The target is a metallopeptidase domain-containing protein from an unclassified archaeon of Candidatus Bathyarchaeota, and the sequence shown may be just one domain of it.

Target sequence: MRKGGIGKLPAEMREDLCRELERARSFKDIFSVVKKAVKLVLGLSRVGLMLYIGDLPLKIFAYHIVGTNSIVLNRRILRAMSRSLFSDLEFNSTVFLILLHEYLHSLGYINEHKVNDLVYKISRKCFGKDHLVTEKALLGPEYGLNLQGFKDSSSMGGFVLVRDFEKTDGSYIC

The site spans helices and loops, mixing nonpolar residues (Leu58, Phe61, Ile77, Ala80, Met81, Phe86) with charged ones (Lys59, Arg76, Arg83, Glu90, Glu142). A 65-residue minibinder meets it mainly with its second and third helices.

Starting binder: DRRKEYIKEIEIFIKQVKENKNISEEKRKDALEILEDLKEAFEEGEDATGAFRFYKKVIKKLLGQ

The two are predicted to dock like this:
Amino acid sequence: MRKGGIGKLPAEMREDLCRELERARSFKDIFSVVKKAVKLVLGLSRVGLMLYIGDLPLKIFAYHIVGTNSIVLNRRILRAMSRSLFSDLEFNSTVFLILLHEYLHSLGYINEHKVNDLVYKISRKCFGKDHLVTEKALLGPEYGLNLQGFKDSSSMGGFVLVRDFEKTDGSYIC
Amino acid sequence: DRRKEYIKEIEIFIKQVKENKNISEEKRKDALEILEDLKEAFEEGEDATGAFRFYKKVIKKLLGQ
């Protein structure tokens, strides 16, 4: 119930989400956690999204191509994390937040302040206030999540489709 | 002003990356590319503060700082 007070997710659910995120080894795995988190907190879902990886300016972490079902994740960010001593959890938490942000846009949340607020609220409810995901979400604007309004559809030809993003198999190690 | 401070900080990182003997040439090349791109962005007046904050963490980890 949402009247009079917002309940936290049950502790068992939160522990399951934490474990799933930590054990994730593909973009599909991480996105599965994103979809579960949004469904549990907002009751919303959608399908038919496609993930591309490509080289974008360094300040752009990802963007949604307006009028499409496509999300582009910046390969330069992924490479930077994989070539510096980021832990699996740090990598997965960063990608989780980027994908969560874009997923919310795909659900119709256009306002960046609202989306950033939702990202933090979903993170806090699902992982708790002390989890790495939630700490990163609190720093959202400083983390380069200025993704709204980037709509350069002319660059689609240089991007690589992630196989099985919403299928059975995939790998996020490039 | 603040842009100039970021540029100076990036130049320091560039020197440190060039002089560090404990990183591979591949990692050195990648780090310098990131730093030069961030420097250029600030020189062109772009707001790259969030990106710099993120990549600074990457560079510090690479340098062992």

All structures and outcomes here are model predictions, untested by experiment. Every swap is in the binder, and each mutant is built from and compared with the reference, the best design so far.

What happens with threonine in place of Gly50 and valine in place of Phe54? Both sit in helix 3, where Gly50 grazes the target's Glu142 and Phe54 lies against its Phe61, Ile77, Met81, Phe86 and Tyr143.

Prediction: Computed binding goes down, and no reliable pose emerges. Valine is probably too small to fill the ring's hydrophobic niche, though the threonine may contribute.

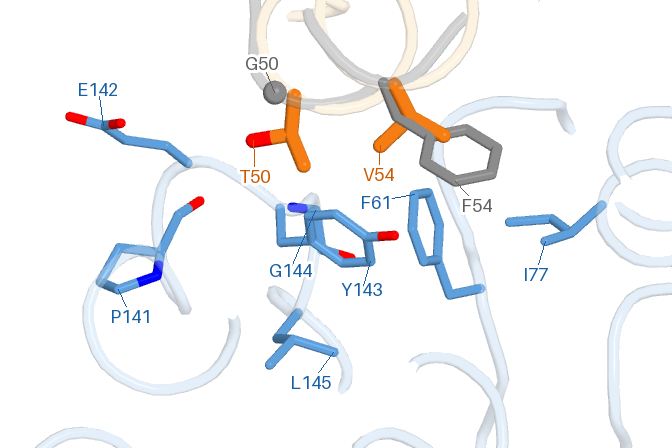
Positions 54 and 50 with valine and threonine, overlaid on the reference pose near the target's Phe61, Ile77 and Glu142; old side chains are gray, new ones orange and target residues blue. The close-ups each come from a single predicted structure, whose polar contacts are dashed; the text follows the consensus of the predictions, so the two can differ.

How about aspartate in place of Glu46 and phenylalanine in place of Leu62? Glu46, in a loop, forms a salt bridge with the target's Lys59, while Leu62 in helix 3 brushes its Arg83.

Prediction: The swaps are predicted to be harmless, and the reference stays. Aspartate keeps the bridge, and the ring rests against the target's Arg83 and Ser84 without evident gain.

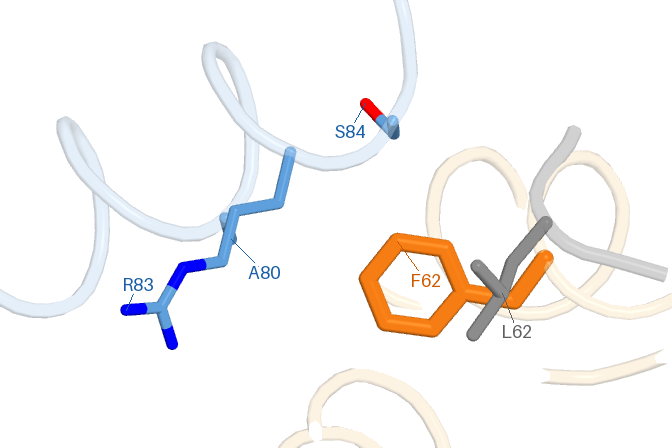
Phenylalanine in place of Leu62, beside the target's Ala80, Arg83 and Ser84.

What follows from alanine in place of Arg53 and glutamate in place of Val58? On helix 3, Arg53 pairs with the target's Glu142, and Val58 contacts its Ala80 and Phe86.

Prediction: The predicted effect is negative, with no dependable pose. Forcing a charge against nonpolar surface is a likely cost, and a salt bridge is removed too.

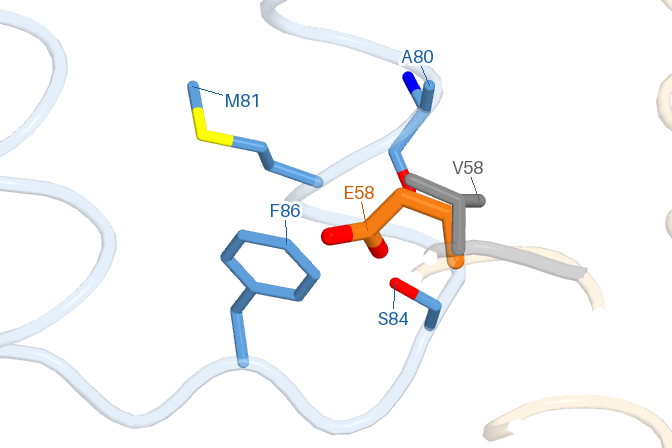
Glutamate in place of Val58, overlaid on the reference pose by the target's Ala80, Met81 and Phe86.

What about glutamine in place of Ile34, glutamate in place of both Asp37 and Val58, and phenylalanine in place of Tyr55? Ile34 and Asp37 in helix 2 touch the target's Leu58, with Asp37 also bridging to its Arg76. Tyr55 hydrogen-bonds to that leucine's backbone and, like Val58, contacts the target's Ala80.

Prediction: This mutant is predicted to destabilize the complex and cannot be placed confidently. Two nonpolar contacts turn polar and the tyrosine hydroxyl disappears, so several causes are plausible.

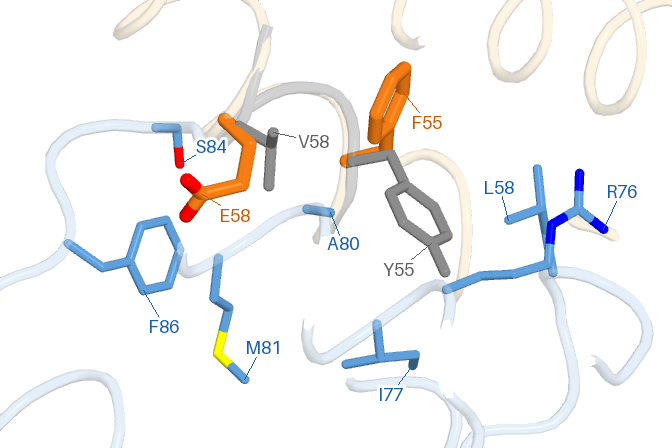
Glutamate in place of Val58 and phenylalanine in place of Tyr55, overlaid on the reference pose near the target's Leu58, Ala80 and Phe86.

What do tyrosine in place of Lys57 and methionine in place of Leu62 do? Lys57, in helix 3, sits near the target's like-charged Lys136, and Leu62 only skims its Arg83.

Prediction: Computed binding goes up, and this mutant becomes the reference. Tyr57 nestles against the target's Phe86 and Tyr143 and hydrogen-bonds to its Glu90, while Met62 reaches its Ala80, Arg83 and Ser84. Trading repulsion for aromatic contact probably helps, even though the binder's Phe54 and Arg53 give up some packing. Methionine may share the credit.

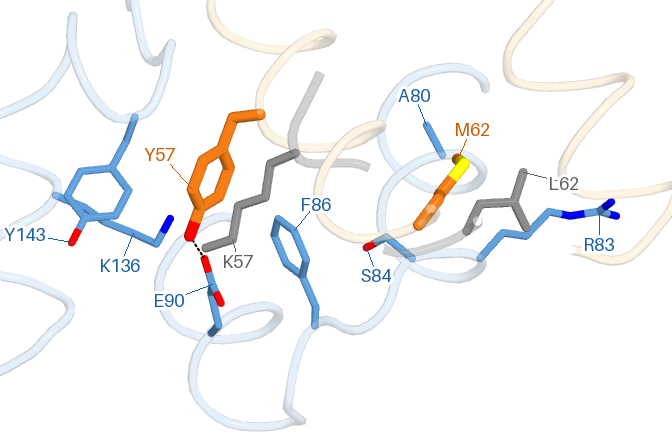
Tyrosine in place of Lys57 and methionine in place of Leu62, with the target's Arg83, Phe86, Glu90 and Tyr143.

What comes of tyrosine in place of Glu26, isoleucine in place of Tyr57, leucine in place of Val58 and alanine in place of Gly64? Glu26 in helix 2 bridges to the target's Arg83, Tyr57 and Val58 both contact its Phe86, and Gly64 in the tail grazes its Leu85.

Prediction: The predicted effect is strongly negative, leaving no trustworthy pose. A salt bridge and the tyrosine's hydrogen bond are removed together, and leucine may crowd the space valine fills.

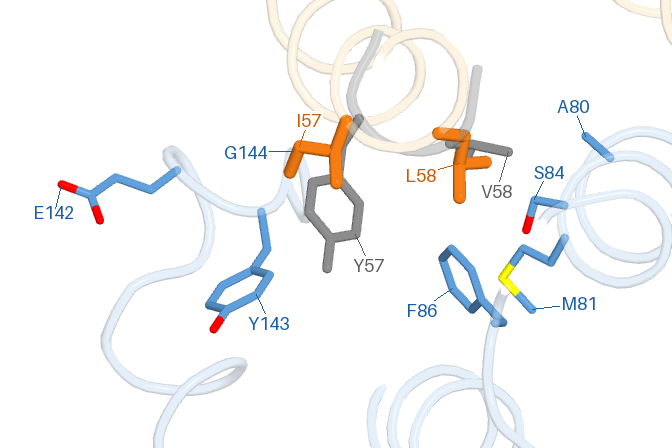
Leucine in place of Val58 and isoleucine in place of Tyr57, overlaid on the reference pose by the target's Met81, Phe86 and Tyr143.

How does the binder fare with glutamate in place of Asp37 and valine in place of Ala48? Asp37 touches the target's Leu58 and pairs with its Arg76, whereas Ala48, in a loop, has no lasting partner.

Prediction: The pair is predicted to be helpful and is carried forward. Glu37 keeps both contacts, and Val48 now leans on the target's Lys59. Extra reach and added nonpolar contact are both possible explanations.

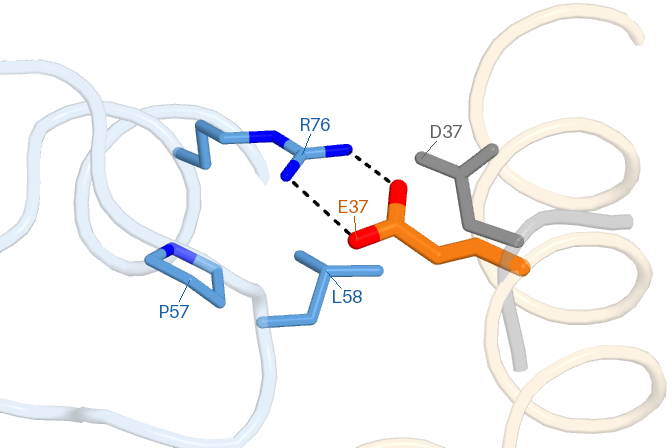
Glutamate in place of Asp37, next to the target's Leu58 and Arg76.

What about glutamine in place of Tyr55 and leucine in place of Lys61? Tyr55 contacts the target's Leu58 and Ile77 and hydrogen-bonds to the leucine's backbone. Lys61, in helix 3, lies along the target's Phe86 and bridges to its Glu90.

Prediction: Computed binding drops sharply, with no convincing pose. Glutamine lacks the ring's broad surface and leucine cannot pair with an acid, so either could be responsible.

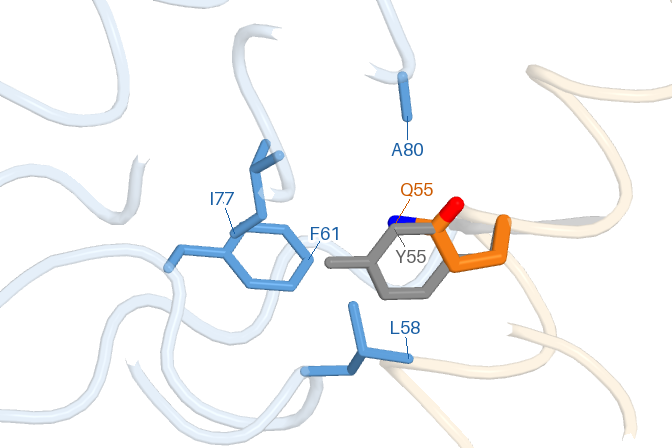
Glutamine in place of Tyr55, overlaid on the reference pose near the target's Leu58, Ile77 and Ala80.

What results from tyrosine in place of Phe54 and lysine in place of Tyr57? Phe54 sits among the target's Phe61, Ile77, Met81 and Thr94, and Tyr57 engages its Phe86, Glu90 and Tyr143.

Prediction: The mutant is predicted to be very harmful, and its pose is uncertain. Lysine gives up the aromatic contacts, but the starting design docks with that lysine, suggesting that the added hydroxyl at 54 suits its greasy surroundings poorly.

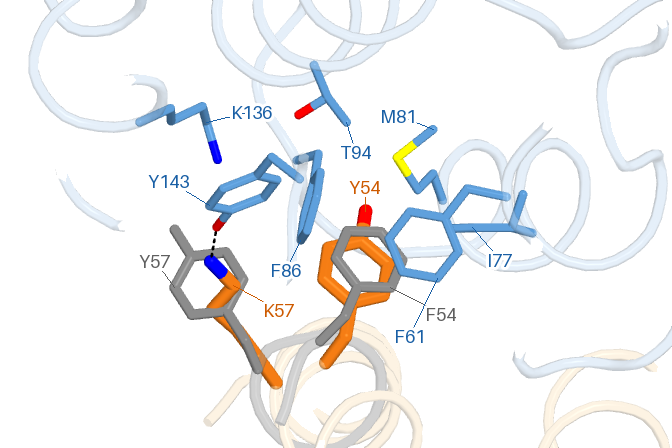
Tyrosine in place of Phe54 and lysine in place of Tyr57, with the target's Phe61, Ile77, Phe86 and Tyr143.

What happens with leucine in place of Ala51 and serine in place of Tyr57? Ala51, in helix 3, rests against the target's Lys59, and Tyr57 spans its Phe86, Glu90 and Tyr143.

Prediction: The swaps are predicted to destabilize the complex severely, and no firm pose is found. Leucine may be too bulky for alanine's spot, while serine is probably too short to replace the ring.

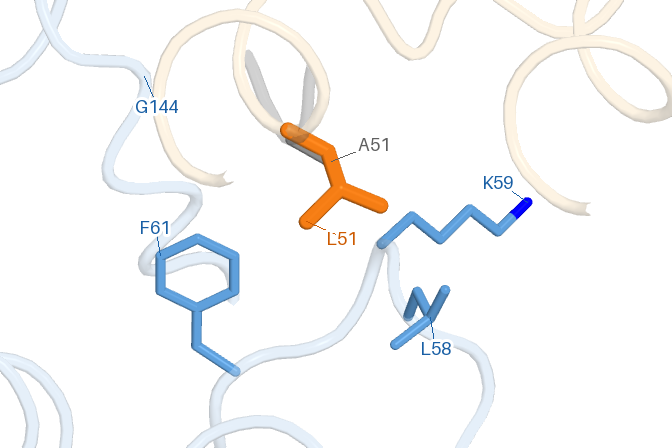
Leucine in place of Ala51, overlaid on the reference pose beside the target's Leu58, Lys59 and Phe61.

How about threonine in place of Val48 and lysine in place of Tyr57? Val48 touches the target's Lys59, and Tyr57 has its ring against the target's Phe86 and Tyr143 and its hydroxyl on Glu90.

Prediction: Computed binding goes down. Thr48 keeps valine's contact, while Lys57 trades the tyrosine's partners for a salt bridge with the target's Glu142. That looks like a poor exchange, especially as the binder's Tyr55 and Val58 also lose some packing.

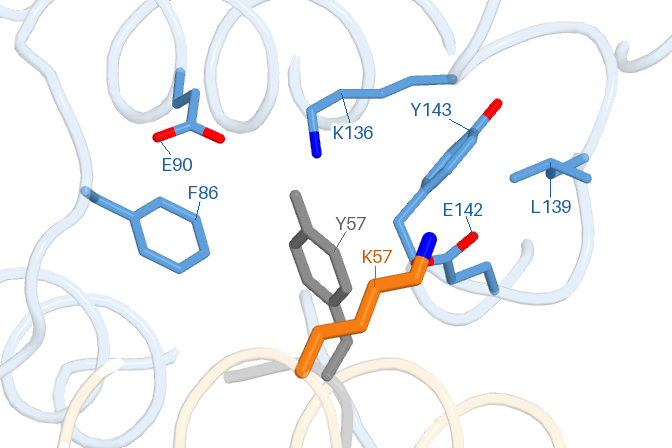
Lysine in place of Tyr57, among the target's Phe86, Glu90, Glu142 and Tyr143.

What do glutamate in place of Asp30 and serine in place of Arg53 do? Asp30 in helix 2 pairs with the target's Arg83, and Arg53 now only brushes the stretch from its Pro141 to Gly144.

Prediction: The predicted effect is neutral, so neither swap is kept. Glu30 preserves the bridge and reaches the target's Arg79, although the binder's Tyr55 loses its hydrogen bond. Arg53 appears dispensable in this reference.

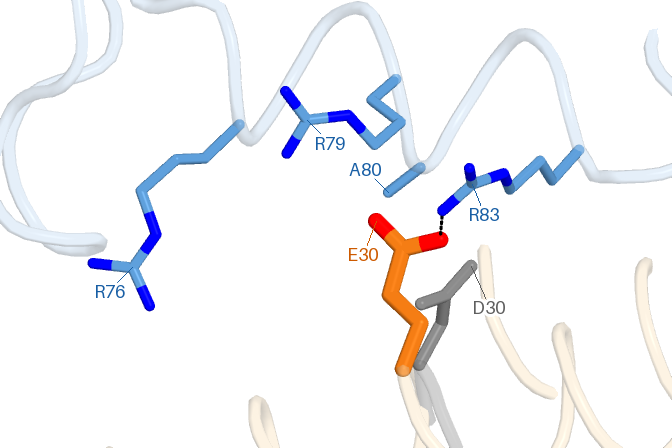
Glutamate in place of Asp30, near the target's Arg79 and Arg83.

What follows from aspartate in place of Glu26, glutamine in place of Lys27, glutamate in place of Lys29 and valine in place of Asp30? In this part of helix 2, Glu26 and Asp30 both bridge to the target's Arg83, Lys27 grazes it, and Lys29 has no steady partner.

Prediction: The set is predicted to stabilize the complex and becomes the reference. Asp26 keeps a bridge, Gln27 hydrogen-bonds to the backbone of the target's Arg83, and Val30 contacts that arginine and Ala80. Glu29 stays free, while the binder's Val58 and Met62 gain backbone hydrogen bonds with the target's Ser84. One acid seems enough for the arginine, though no swap can be credited alone.

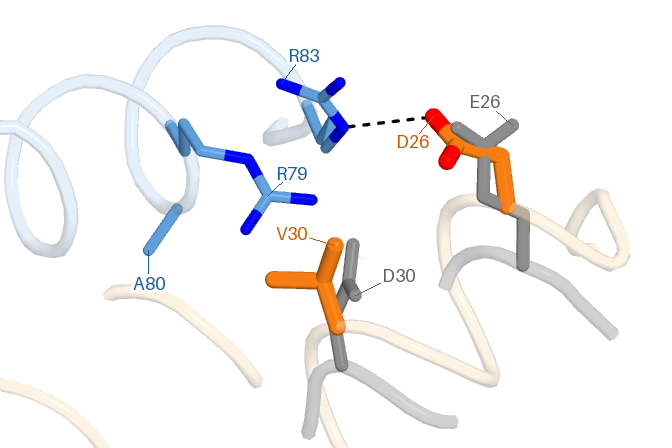
Valine in place of Asp30 and aspartate in place of Glu26, with the target's Arg79, Ala80 and Arg83.

What about arginine in place of Lys8 and asparagine in place of Glu44? These residues, in helices 1 and 2, make no consistent contact with the target.

Prediction: Computed binding is essentially unchanged, and the reference stands. The new side chains also stay off the interface, which probably explains why.

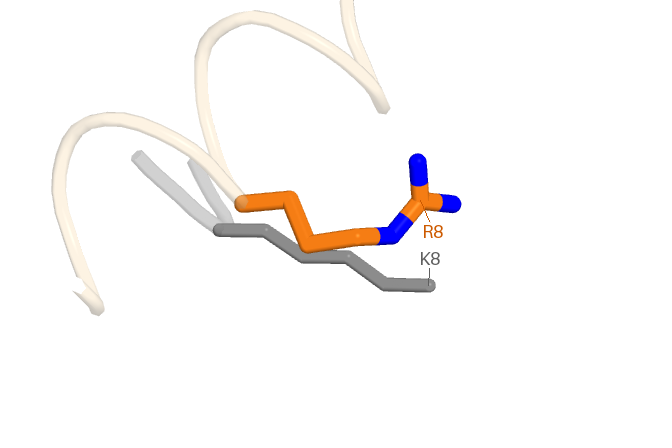
Arginine in place of Lys8, with no target residue close enough to draw.

What comes of leucine in place of Glu37 and phenylalanine in place of Leu38? Both helix 2 residues touch the target's Leu58, and Glu37 also pairs with its Arg76.

Prediction: The predicted effect is heavily negative. Both new side chains still reach that leucine, but the Arg76 bridge is gone. The binder's Ile34 also loses its contact and Glu46 its bridge, hinting that the larger ring disturbs the local fit.

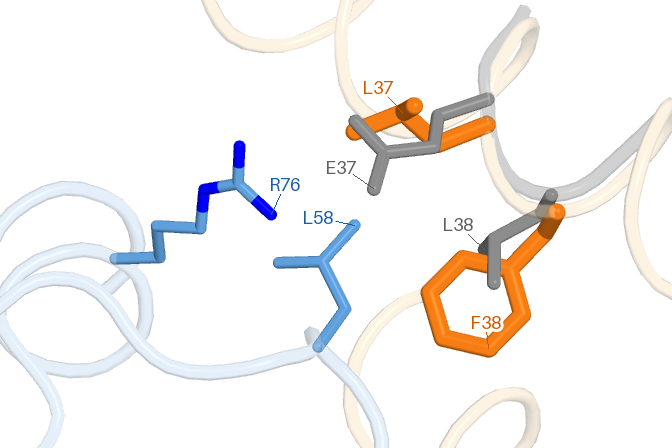
Leucine in place of Glu37 and phenylalanine in place of Leu38, by the target's Leu58 and Arg76.

How does the binder fare with lysine in place of Arg2 and arginine in place of Lys60? Neither position, in helix 1 or helix 3, holds a steady target contact.

Prediction: These swaps are predicted to be harmless but are not adopted. Both conserve charge and remain unengaged, and added contact between the binder's Glu46 and the target's Lys59 brings no evident benefit.

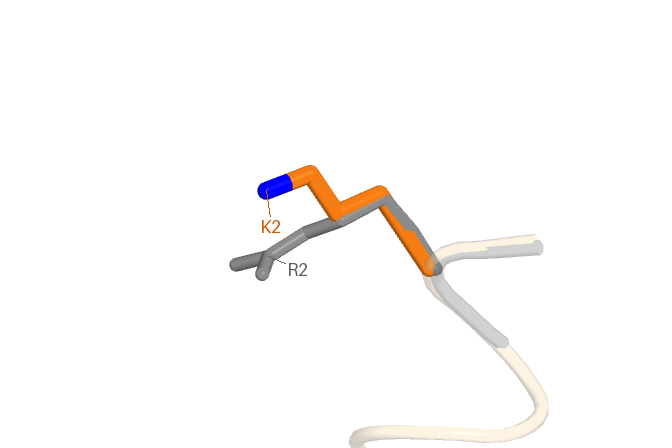
Lysine in place of Arg2, with the earlier binder overlaid on the new pose and no target residue nearby.

What happens with serine in place of Asp1, phenylalanine in place of Val30, asparagine in place of Gly50 and leucine in place of Met62? Asp1 is free, Val30 contacts the target's Ala80 and Arg83, Gly50 skims its Gly144, and Met62 lies against its Arg83 and Ser84.

Prediction: The combination is predicted to be harmful. Phe30 adds contact with the target's Arg79, and Asn50 hydrogen-bonds to the backbone of its Asn146. However, Leu62 retains only the backbone hydrogen bond, Glu46 loses its bridge, and the binder's Asp26 and Val58 shed some packing. Those losses apparently outweigh the gains.

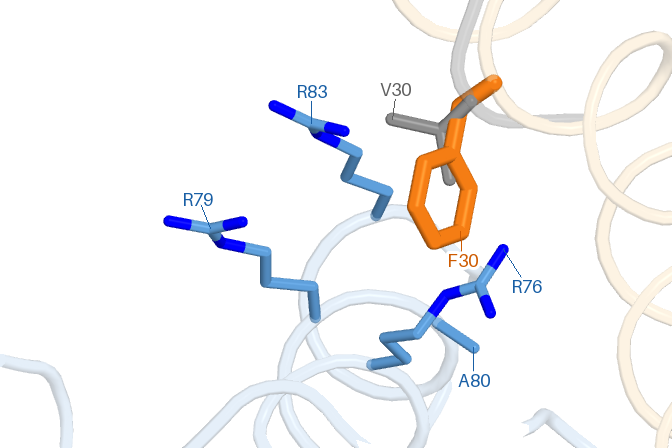
Phenylalanine in place of Val30, beside the target's Arg79, Ala80 and Arg83.

What about lysine in place of Glu33 and asparagine in place of Glu37? On helix 2, Glu33 brushes the target's Arg76 and Arg79, while Glu37 touches its Leu58 and bridges to Arg76.

Prediction: Computed binding falls steeply, with no reliable pose. Removing two acids and adding a positive charge beside the target's arginines probably turns attraction into repulsion.

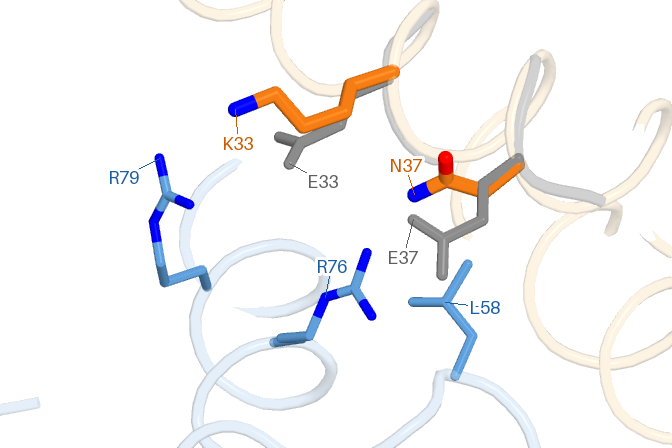
Asparagine in place of Glu37 and lysine in place of Glu33, overlaid on the reference pose near the target's Leu58, Arg76 and Arg79.

The best design overall carries Asp26, Gln27, Glu29, Val30, Glu37, Val48, Tyr57 and Met62. It is predicted to bind far better than the start, with a confidently modelled interface.

Final binder: DRRKEYIKEIEIFIKQVKENKNISEDQREVALEILEELKEAFEEGEDVTGAFRFYKYVIKKMLGQ

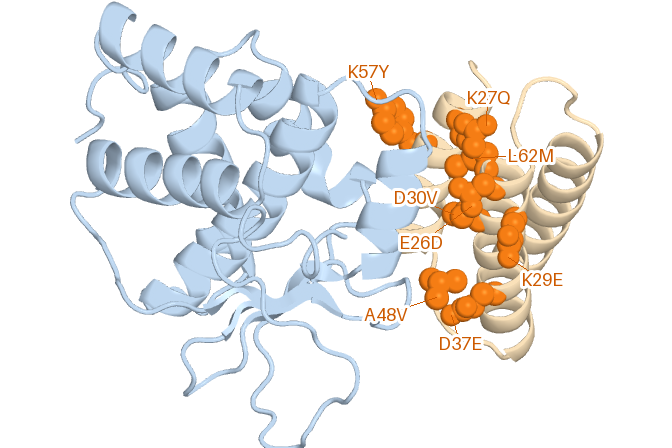
The final complex, with the target pale blue, the binder pale orange and side chains that differ from the start as orange spheres.

The predictions favor a hydrophobic center on binder helix 3: phenylalanine at 54 for the target's Phe61, Ile77 and Met81, tyrosine at 55 for its Leu58, compact valine at 58 for its Ala80 and Phe86, and tyrosine at 57 for its Phe86, Glu90 and Tyr143. Ile34, Leu38, Val48, Ala51 and Met62 extend the binder's nonpolar contact.

Around that center, they favor complementary charges: acids at binder positions 26, 37 and 46 for the target's Arg83, Arg76 and Lys59, and lysine at 61 for its Glu90. Gln27 and Val30 complete the fit around the target's Arg83.

Since swaps come in groups, the cautions are inferences. The predictions disfavor shrinking or adding a hydroxyl to the binder's Phe54, replacing either tyrosine, putting charge at 58, neutralizing 37, placing lysine at 33, and adding bulk at 38, 51 or 58.